Engineer: The target is a CobW/HypB/UreG nucleotide-binding domain-containing protein from Niabella.

Target sequence: MDRTKLLITGGFLGAGKTTLLQRASALLASKGLSVGVITNDQAEELVDTHLLAKSNAVVKEISGSCFCCNYSGFADVVKELADRKKAVDIILAEPVGSCTDISATILQPLKEQMRTLVAMAPFTVLADPQRLENILDGGNAGMHPSAAYIYRQQLAESDVLLISKTDTITAGRLQVLTEKLKLSYPGQQVLTVSARSGAGVEAWLNDVCQSAVSGSRILEVDYAIYAEGEAVLGWLNASIRLQGKGVDWDSFLKQYFHRLNNLLGNERAIGHIKIMMEAMDNHYIIGNQTGPPDTLQFNNSAGTGNIADMIINARVESDPEQLKQFVFEALAATTGGLFYEIRQCKTLSPGYPRPQHKYQHVVA

Starting minibinder: MLEVIFIKRGKRVKLTIRPLKVDGETFLVFTAIIVDEDGNEYTLPGSINASNSDEKILRQIEEFLEYVDDFIRRI

Backbone model:
Amino acid sequence: MDRTKLLITGGFLGAGKTTLLQRASALLASKGLSVGVITNDQAEELVDTHLLAKSNAVVKEISGSCFCCNYSGFADVVKELADRKKAVDIILAEPVGSCTDISATILQPLKEQMRTLVAMAPFTVLADPQRLENILDGGNAGMHPSAAYIYRQQLAESDVLLISKTDTITAGRLQVLTEKLKLSYPGQQVLTVSARSGAGVEAWLNDVCQSAVSGSRILEVDYAIYAEGEAVLGWLNASIRLQGKGVDWDSFLKQYFHRLNNLLGNERAIGHIKIMMEAMDNHYIIGNQTGPPDTLQFNNSAGTGNIADMIINARVESDPEQLKQFVFEALAATTGGLFYEIRQCKTLSPGYPRPQHKYQHVVA
Amino acid sequence: MLEVIFIKRGKRVKLTIRPLKVDGETFLVFTAIIVDEDGNEYTLPGSINASNSDEKILRQIEEFLEYVDDFIRRI
Repeated sequence: MDRTKLLITGGFLGAGKTTLLQRASALLASKGLSVGVITNDQAEELVDTHLLAKSNAVVKEISGSCFCCNYSGFADVVKELADRKKAVDIILAEPVGSCTDISATILQPLKEQMRTLVAMAPFTVLADPQRLENILDGGNAGMHPSAAYIYRQQLAESDVLLISKTDTITAGRLQVLTEKLKLSYPGQQVLTVSARSGAGVEAWLNDVCQSAVSGSRILEVDYAIYAEGEAVLGWLNASIRLQGKGVDWDSFLKQYFHRLNNLLGNERAIGHIKIMMEAMDNHYIIGNQTGPPDTLQFNNSAGTGNIADMIINARVESDPEQLKQFVFEALAATTGGLFYEIRQCKTLSPGYPRPQHKYQHVVA
Repeated sequence: MLEVIFIKRGKRVKLTIRPLKVDGETFLVFTAIIVDEDGNEYTLPGSINASNSDEKILRQIEEFLEYVDDFIRRI
């Protein structure tokens, strides 16, 4: 490749973007390519950054709630990764899962301003099957209508629609879902992946890295609805060190999710709750929840021990301070007889999106 | 809620104890907020199941205070 390839992967909260990027980074590295990864330093970023640091990629973080609101910071990192003697071959960028309008606010400015430095891959949007199926049937996937609006804008804006987590559905359901998606978005390429198994990842990378088509659409996004969708999902991240005696960290995390769900009840829609527990020997368990408790999945194991670090990233339809209260009340109820240190706790309600650029026309 | 403020080894400590009821169980939630000489703030919570015997509750409070004191010595 003459220029560094830039591949931006969008997708709603919990679609599996980070796992896909870890798998993609490993595959590209196995082919002798150098990889840079750009992520955000907000709630989703804490667990995601820790996971990506276990890879052999160069990881860079952008401050702020989305790349569009700090476009100059994002562009500077792209220049850093692409403009030096040690330019990476490929940059993978993961925007925040509640962001949309990526084409008008990121892709077109980059195509105009960095044409000689980077080659833009097709804009990929990742979608999990369960939410996607409900959205295509006219539902809101159990979310506030404004959050569902963001989800629909993300799909419509893409060059490539990538159905994730195909290991979680039957082949028959996947075929039906693929056909519905092609009918709803006839101009987009539709692909499928399982980041867990690796199926479809190489085919996807080959297609997007060889294509000259990128950022082919600009939507008319209603920023009042978009702002509402961002704001209804309260945002929390926290980092906690736990101390106990011979604690089974896997059982602890499972009980913690149970307590937290009881406190949240069924009236608060969950965008994504991701919690990582890492023992001092670097074994870890991750819990991911993208809706009601039956969407909760656990990966890996942290085993038993006396000390663990717990990283919590939550996006829930709740006031951020109330979400903080639920998170720490669940912790108090789960840690009876344990002591802990709150190392970091940050809450926010995202403000009105104010991109630095917003193009009206696709840049050739 | 019980609140106590004191100074230990030059650090200001605010210790609070409050009840918390979750799923029909009551917990005593302890929180030590420590401010060092430079103004840095540290938060050390703990919890105890209130159904424990009085003797066990008192022992666990002592263990929490030892944990807080050990932390203060390290910073």

Analyst: Every structure and binding effect discussed here is a computed prediction, and nothing is measured.

Engineer: The first trial puts V22L, Q60L and Y67K into the starting design, our reference. What happens?

Analyst: Predicted affinity falls sharply. In the reference, binder Val22 rests against target Ala333, while on the binder's helix Tyr67 meets target Phe339 and Gln60 only grazes the surface. The variant has no reliable placement. Trading an aromatic ring for a charge beside Phe339 may be costly, but the swaps cannot be separated.

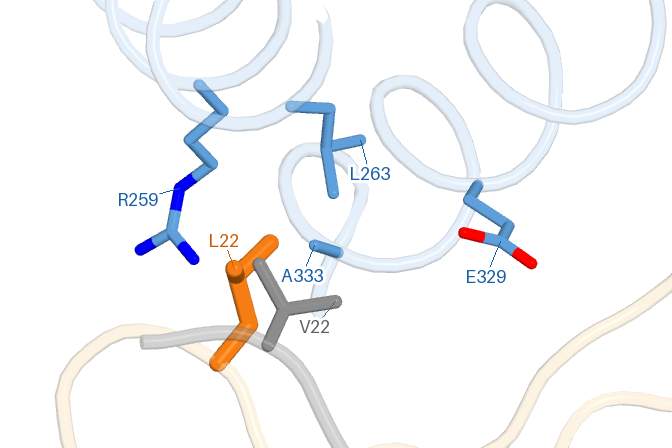
V22L near target Leu263, Glu329 and Ala333, with the old side chain gray, the new one orange and target residues blue. In every panel, a dashed line is a polar contact in that particular model; a bond that most other predictions lack is treated as absent in the text.

Engineer: What about V4A, K56R and Q60R?

Analyst: This variant is expected to be a much weaker binder. Binder Val4 and Lys56 have no lasting target contact, and Gln60 just brushes target Gly337 and Phe339. Those contacts do not explain why the variant finds no clear position.

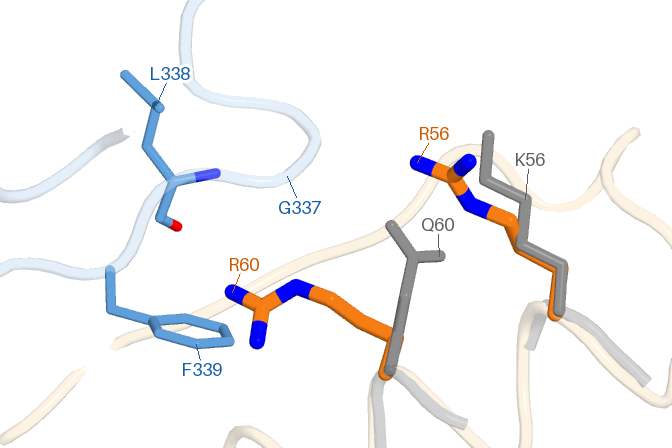
Q60R and K56R, overlaid on the reference pose, with target Gly337, Leu338 and Phe339.

Engineer: And D23Y, T43W and F71R?

Analyst: They are predicted to diminish binding greatly. Binder Asp23, in a loop, forms a salt bridge with target Arg259 and a hydrogen bond to Asn262. Binder Thr43 pairs its backbone with target Ile342, and binder Phe71 lies against target Glu341. The new contacts are uncertain, but tyrosine cannot keep the salt bridge, which may contribute.

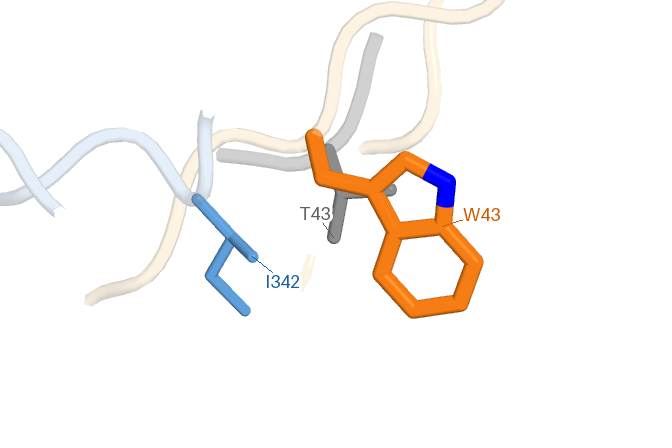
T43W, superimposed on the reference pose, beside target Ile342.

Engineer: How do F30L, G46R and S47A fare?

Analyst: Predicted affinity rises substantially, and this design becomes the reference. On the binder's fourth strand, Gly46 hardly reaches the target, whereas Arg46 hydrogen-bonds to the backbone of target Gly337 and lies against it and Phe339. Binder Ala47 gives up serine's hydrogen bond to target Ala332 but still touches it, and keeps the backbone bond to Gly337. Neither residue at binder position 30 makes steady contact.

Elsewhere, binder Thr43 settles against target Ile342, binder Pro45 loses its backbone bond to target Tyr340, and binder Glu63 and Phe64 ease off target Phe339. Arginine's reach and hydrogen-bond donors plausibly help, though no swap is tested alone.

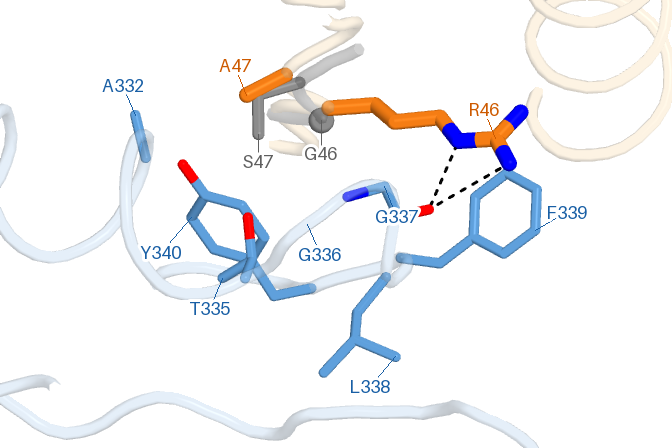
S47A and G46R with target Ala332, Gly337 and Phe339.

Engineer: With those carried forward, what do E25R, P45Y and F64Y do?

Analyst: A far weaker binder is expected. In the reference, binder Glu25 forms a salt bridge with target Arg259, binder Pro45 sits against target Tyr340 and Ile342, and binder Phe64 skims target Phe339. No dependable complex emerges for the variant. Repulsion between the new arginine and target Arg259 is one possible cause.

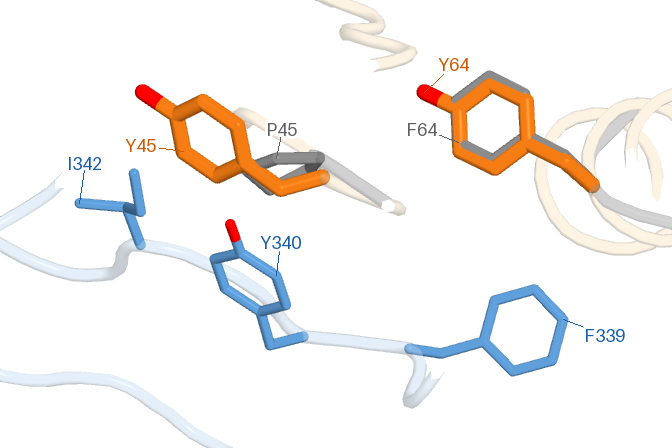
P45Y and F64Y, laid onto the reference pose, with target Phe339, Tyr340 and Ile342.

Engineer: What comes of E25Y, R46H and E63S?

Analyst: Predicted affinity falls steeply, and the binder's position becomes uncertain. Tyrosine removes a charge facing target Arg259, and histidine may be too short to copy binder Arg46's bond to target Gly337. Binder Glu63 has only a glancing contact with target Phe339 to lose.

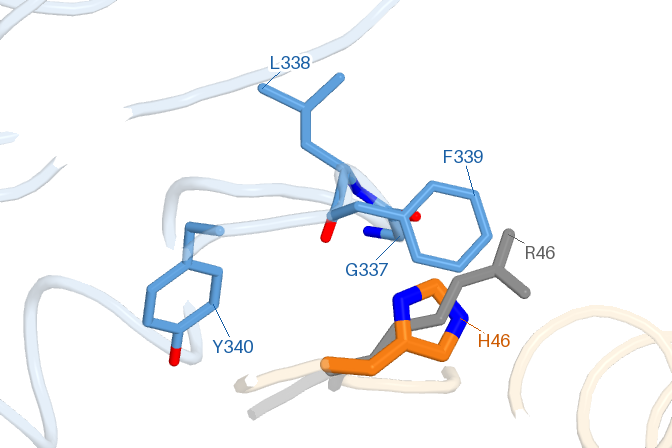
R46H, overlaid on the reference pose, near target Gly337 and Phe339.

Engineer: How about V22I, E25D and R46K?

Analyst: These swaps are predicted to diminish binding severely. Each keeps its chemical class, yet the variant cannot be placed with confidence. The original side chains meet target Ala333, Arg259 and Gly337, respectively. Isoleucine adds bulk, aspartate shortens the reach and lysine lacks arginine's flat guanidinium group, so exact shape seems to matter at one or more of these sites.

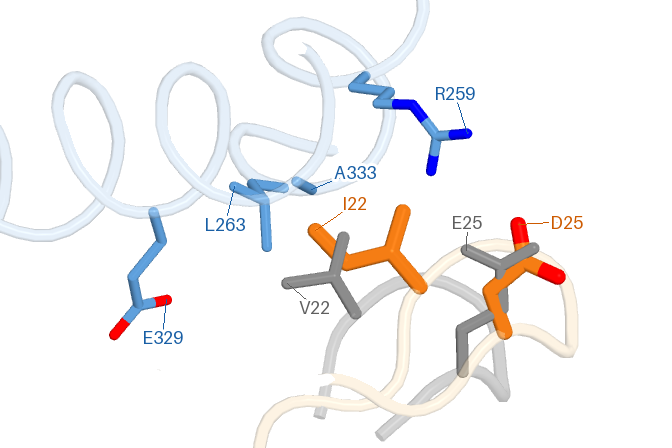
V22I and E25D with target Arg259, Leu263, Glu329 and Ala333.

Engineer: What does the trial with V29A, R46N and F64V give?

Analyst: It is expected to give a much weaker binder. Binder Val29 and Phe64 only brush target Ala332 and Phe339, respectively, and the variant's contacts are unresolved. Asparagine may not span the gap that binder Arg46 crosses to target Gly337. Shrinking two hydrophobic residues could also loosen the binder's own core.

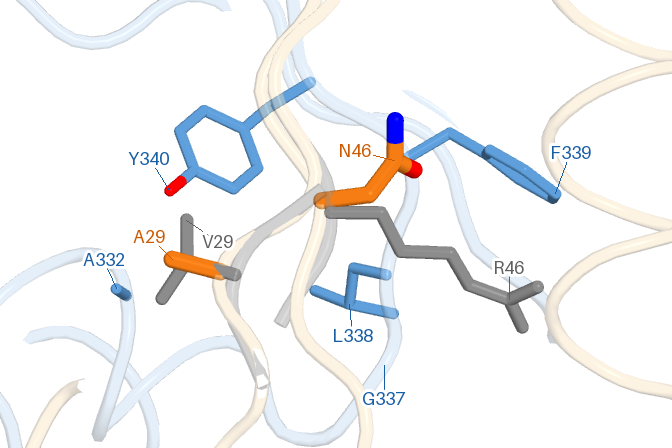
R46N and V29A, superimposed on the reference pose, with target Ala332, Gly337 and Phe339.

Engineer: And D23E, E25F and Y67V?

Analyst: Predicted affinity falls a long way, with no trustworthy arrangement of the two chains. Binder Asp23 and Glu25 both pair with target Arg259 in the reference. Glu23 keeps its charge, but Phe25 does not, and Val67 removes a binder ring that meets target Phe339. Either loss could be responsible.

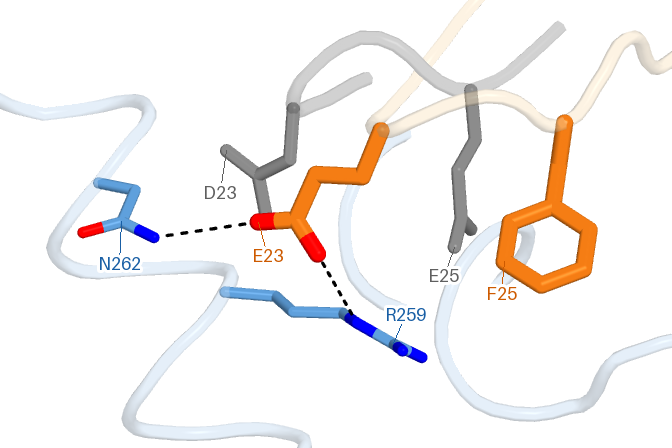
D23E and E25F beside target Arg259 and Asn262.

Engineer: What if D23E comes with R46G and A47S?

Analyst: That combination is predicted to diminish binding markedly, leaving no clear docking position. Binder positions 46 and 47 return to their starting residues, which removes arginine's contacts with target Gly337 and Phe339 and restores a hydroxyl near target Ala332. This suggests that the Arg46 and Ala47 pair matters, although D23E complicates the comparison.

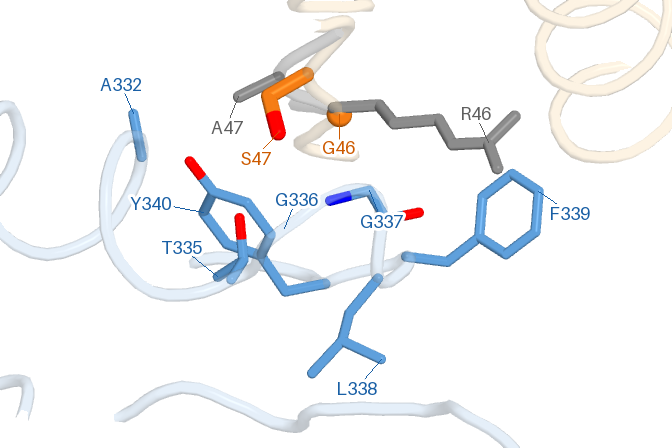
A47S and R46G, laid onto the reference pose, with target Ala332, Gly337 and Phe339.

Engineer: How do A47G, E63M and Y67R compare with the reference?

Analyst: The variant is expected to be a far weaker binder, and its interface is undefined. Glycine removes the methyl group near target Ala332 and may make the binder's strand too flexible. Arginine replaces the ring against target Phe339, a residue that binder Glu63 only grazes. As with Y67K, a positive charge may suit that spot poorly.

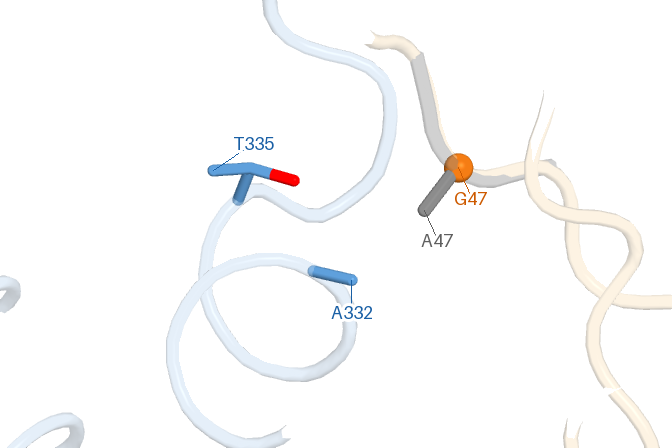
A47G, overlaid on the reference pose, near target Ala332 and Thr335.

Engineer: What about L20M, E25Q and F71L?

Analyst: There is a large fall in predicted affinity. Binder Leu20 and Phe71 lean on target Glu329 and Glu341, respectively, but their replacements cannot be located reliably. Glutamine has roughly the size of binder Glu25 without the charge, so losing the salt bridge to target Arg259 may play a part.

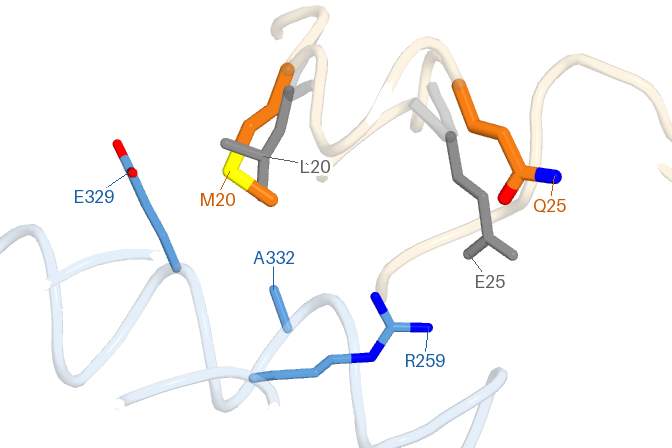
L20M and E25Q, superimposed on the reference pose, with target Arg259, Glu329 and Ala332.

Engineer: And D23Y, E25D and T43H?

Analyst: Together they are predicted to diminish binding heavily, and no convincing complex forms. Of the binder's acids facing target Arg259, one disappears and the other shortens, probably weakening that pairing. Histidine also replaces a strand-favoring threonine that lies along target Ile342.

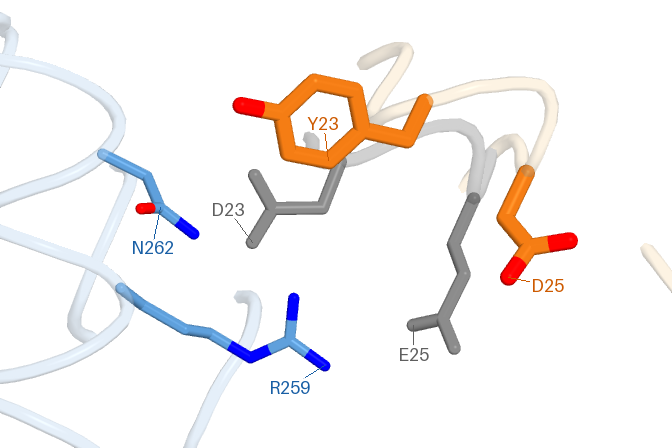
D23Y and E25D, laid onto the reference pose, beside target Arg259 and Asn262.

Engineer: What follows from V22M, F64L and F71E?

Analyst: Predicted affinity falls sharply. The old side chains touch target Ala333, Phe339 (lightly) and Glu341, respectively, while the new contacts remain unknown. Methionine may crowd the space near Ala333, and binder Glu71 could repel target Glu341.

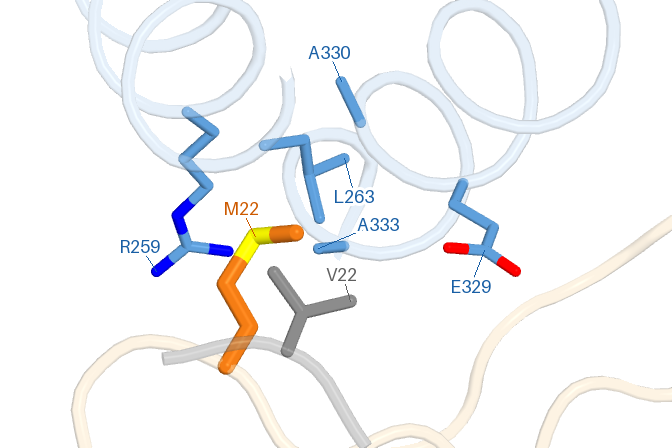
V22M among target Leu263, Glu329, Ala330 and Ala333.

Engineer: How does the trial with T43N, L44K and E63V turn out?

Analyst: It is expected to be a much weaker binder, and it sits differently on the target. Binder Asn43 loses threonine's hold on target Ile342 and merely grazes Cys345. Binder Lys44 loses leucine's contact with target Glu341, while binder Val63 now presses against target Phe339.

The binder's strand finds new partners, with Arg46 bonding backbone to backbone with target Ile342, and binder Ile48 with target Tyr340. Binder Pro45 leaves both target residues, and Arg46 loses its bond to target Gly337. The new pairing apparently does not make up for the old.

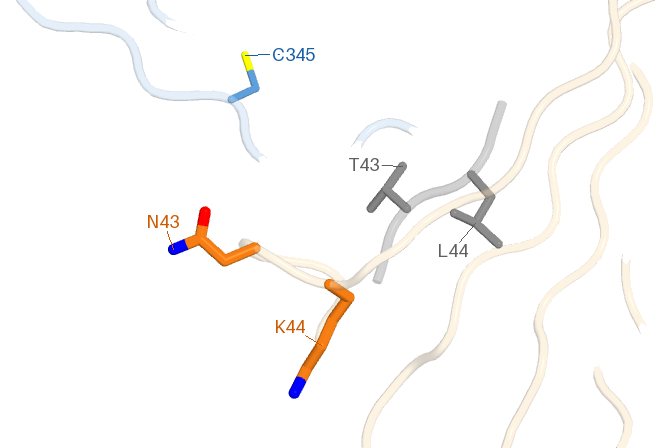
T43N and L44K with target Cys345, the old binder laid onto the new pose.

Engineer: What do D23E, P45K and E62A do?

Analyst: They are predicted to boost binding, and this design becomes the reference. Binder Glu23 keeps the salt bridge to target Arg259 and also touches and hydrogen-bonds to Asn262, perhaps through its extra length. Binder Lys45 retains proline's contacts with target Tyr340 and Ile342 and regains a backbone bond to Tyr340. Unlike proline, lysine has a backbone NH, which may ease strand pairing, although the trial containing P45Y suggests that this is no guarantee.

Binder position 62 has no steady contact before or after. Binder Phe64 returns to target Phe339, while binder Ala47 loses its backbone bond to target Gly337. The gain belongs to the swaps as a set.

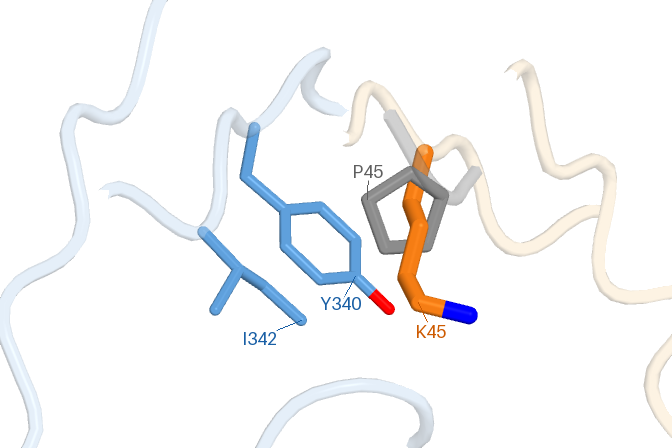
P45K beside target Tyr340 and Ile342.

Engineer: Which design is best overall?

Analyst: This latest reference, carrying D23E, F30L, P45K, G46R, S47A and E62A. It is expected to be a far stronger binder than the start, and its interface is confidently predicted.

Final sequence: MLEVIFIKRGKRVKLTIRPLKVEGETFLVLTAIIVDEDGNEYTLKRAINASNSDEKILRQIAEFLEYVDDFIRRI

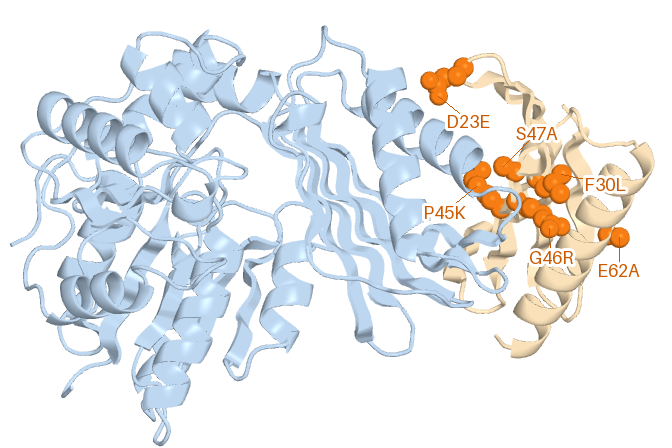
The whole final complex, with the target pale blue, the binder pale orange and side chains that differ from the start as orange spheres.

Engineer: So what does this target want from a binder?

Analyst: The predictions favor a binder strand, positions 43 to 47, running along target Gly337 to Ile342, with backbone bonds from Thr43 and Lys45. On that strand they favor leucine at 44, arginine at 46 reaching target Gly337 and Phe339, and a small alanine at 47 against target Ala332. They also favor binder glutamates at 23 and 25 facing target Arg259, hydrophobic binder Leu20, Val22 and Phe27 over target Glu329 and Ala333, and aromatic rings at binder positions 64, 67 and 71 covering target Phe339 and Glu341.

They disfavor designs that remove those acids, replace Arg46, enlarge Val22, put charges at 67 or 71, or shift the strand pairing. Because every swap comes with others, each of these preferences remains an inference.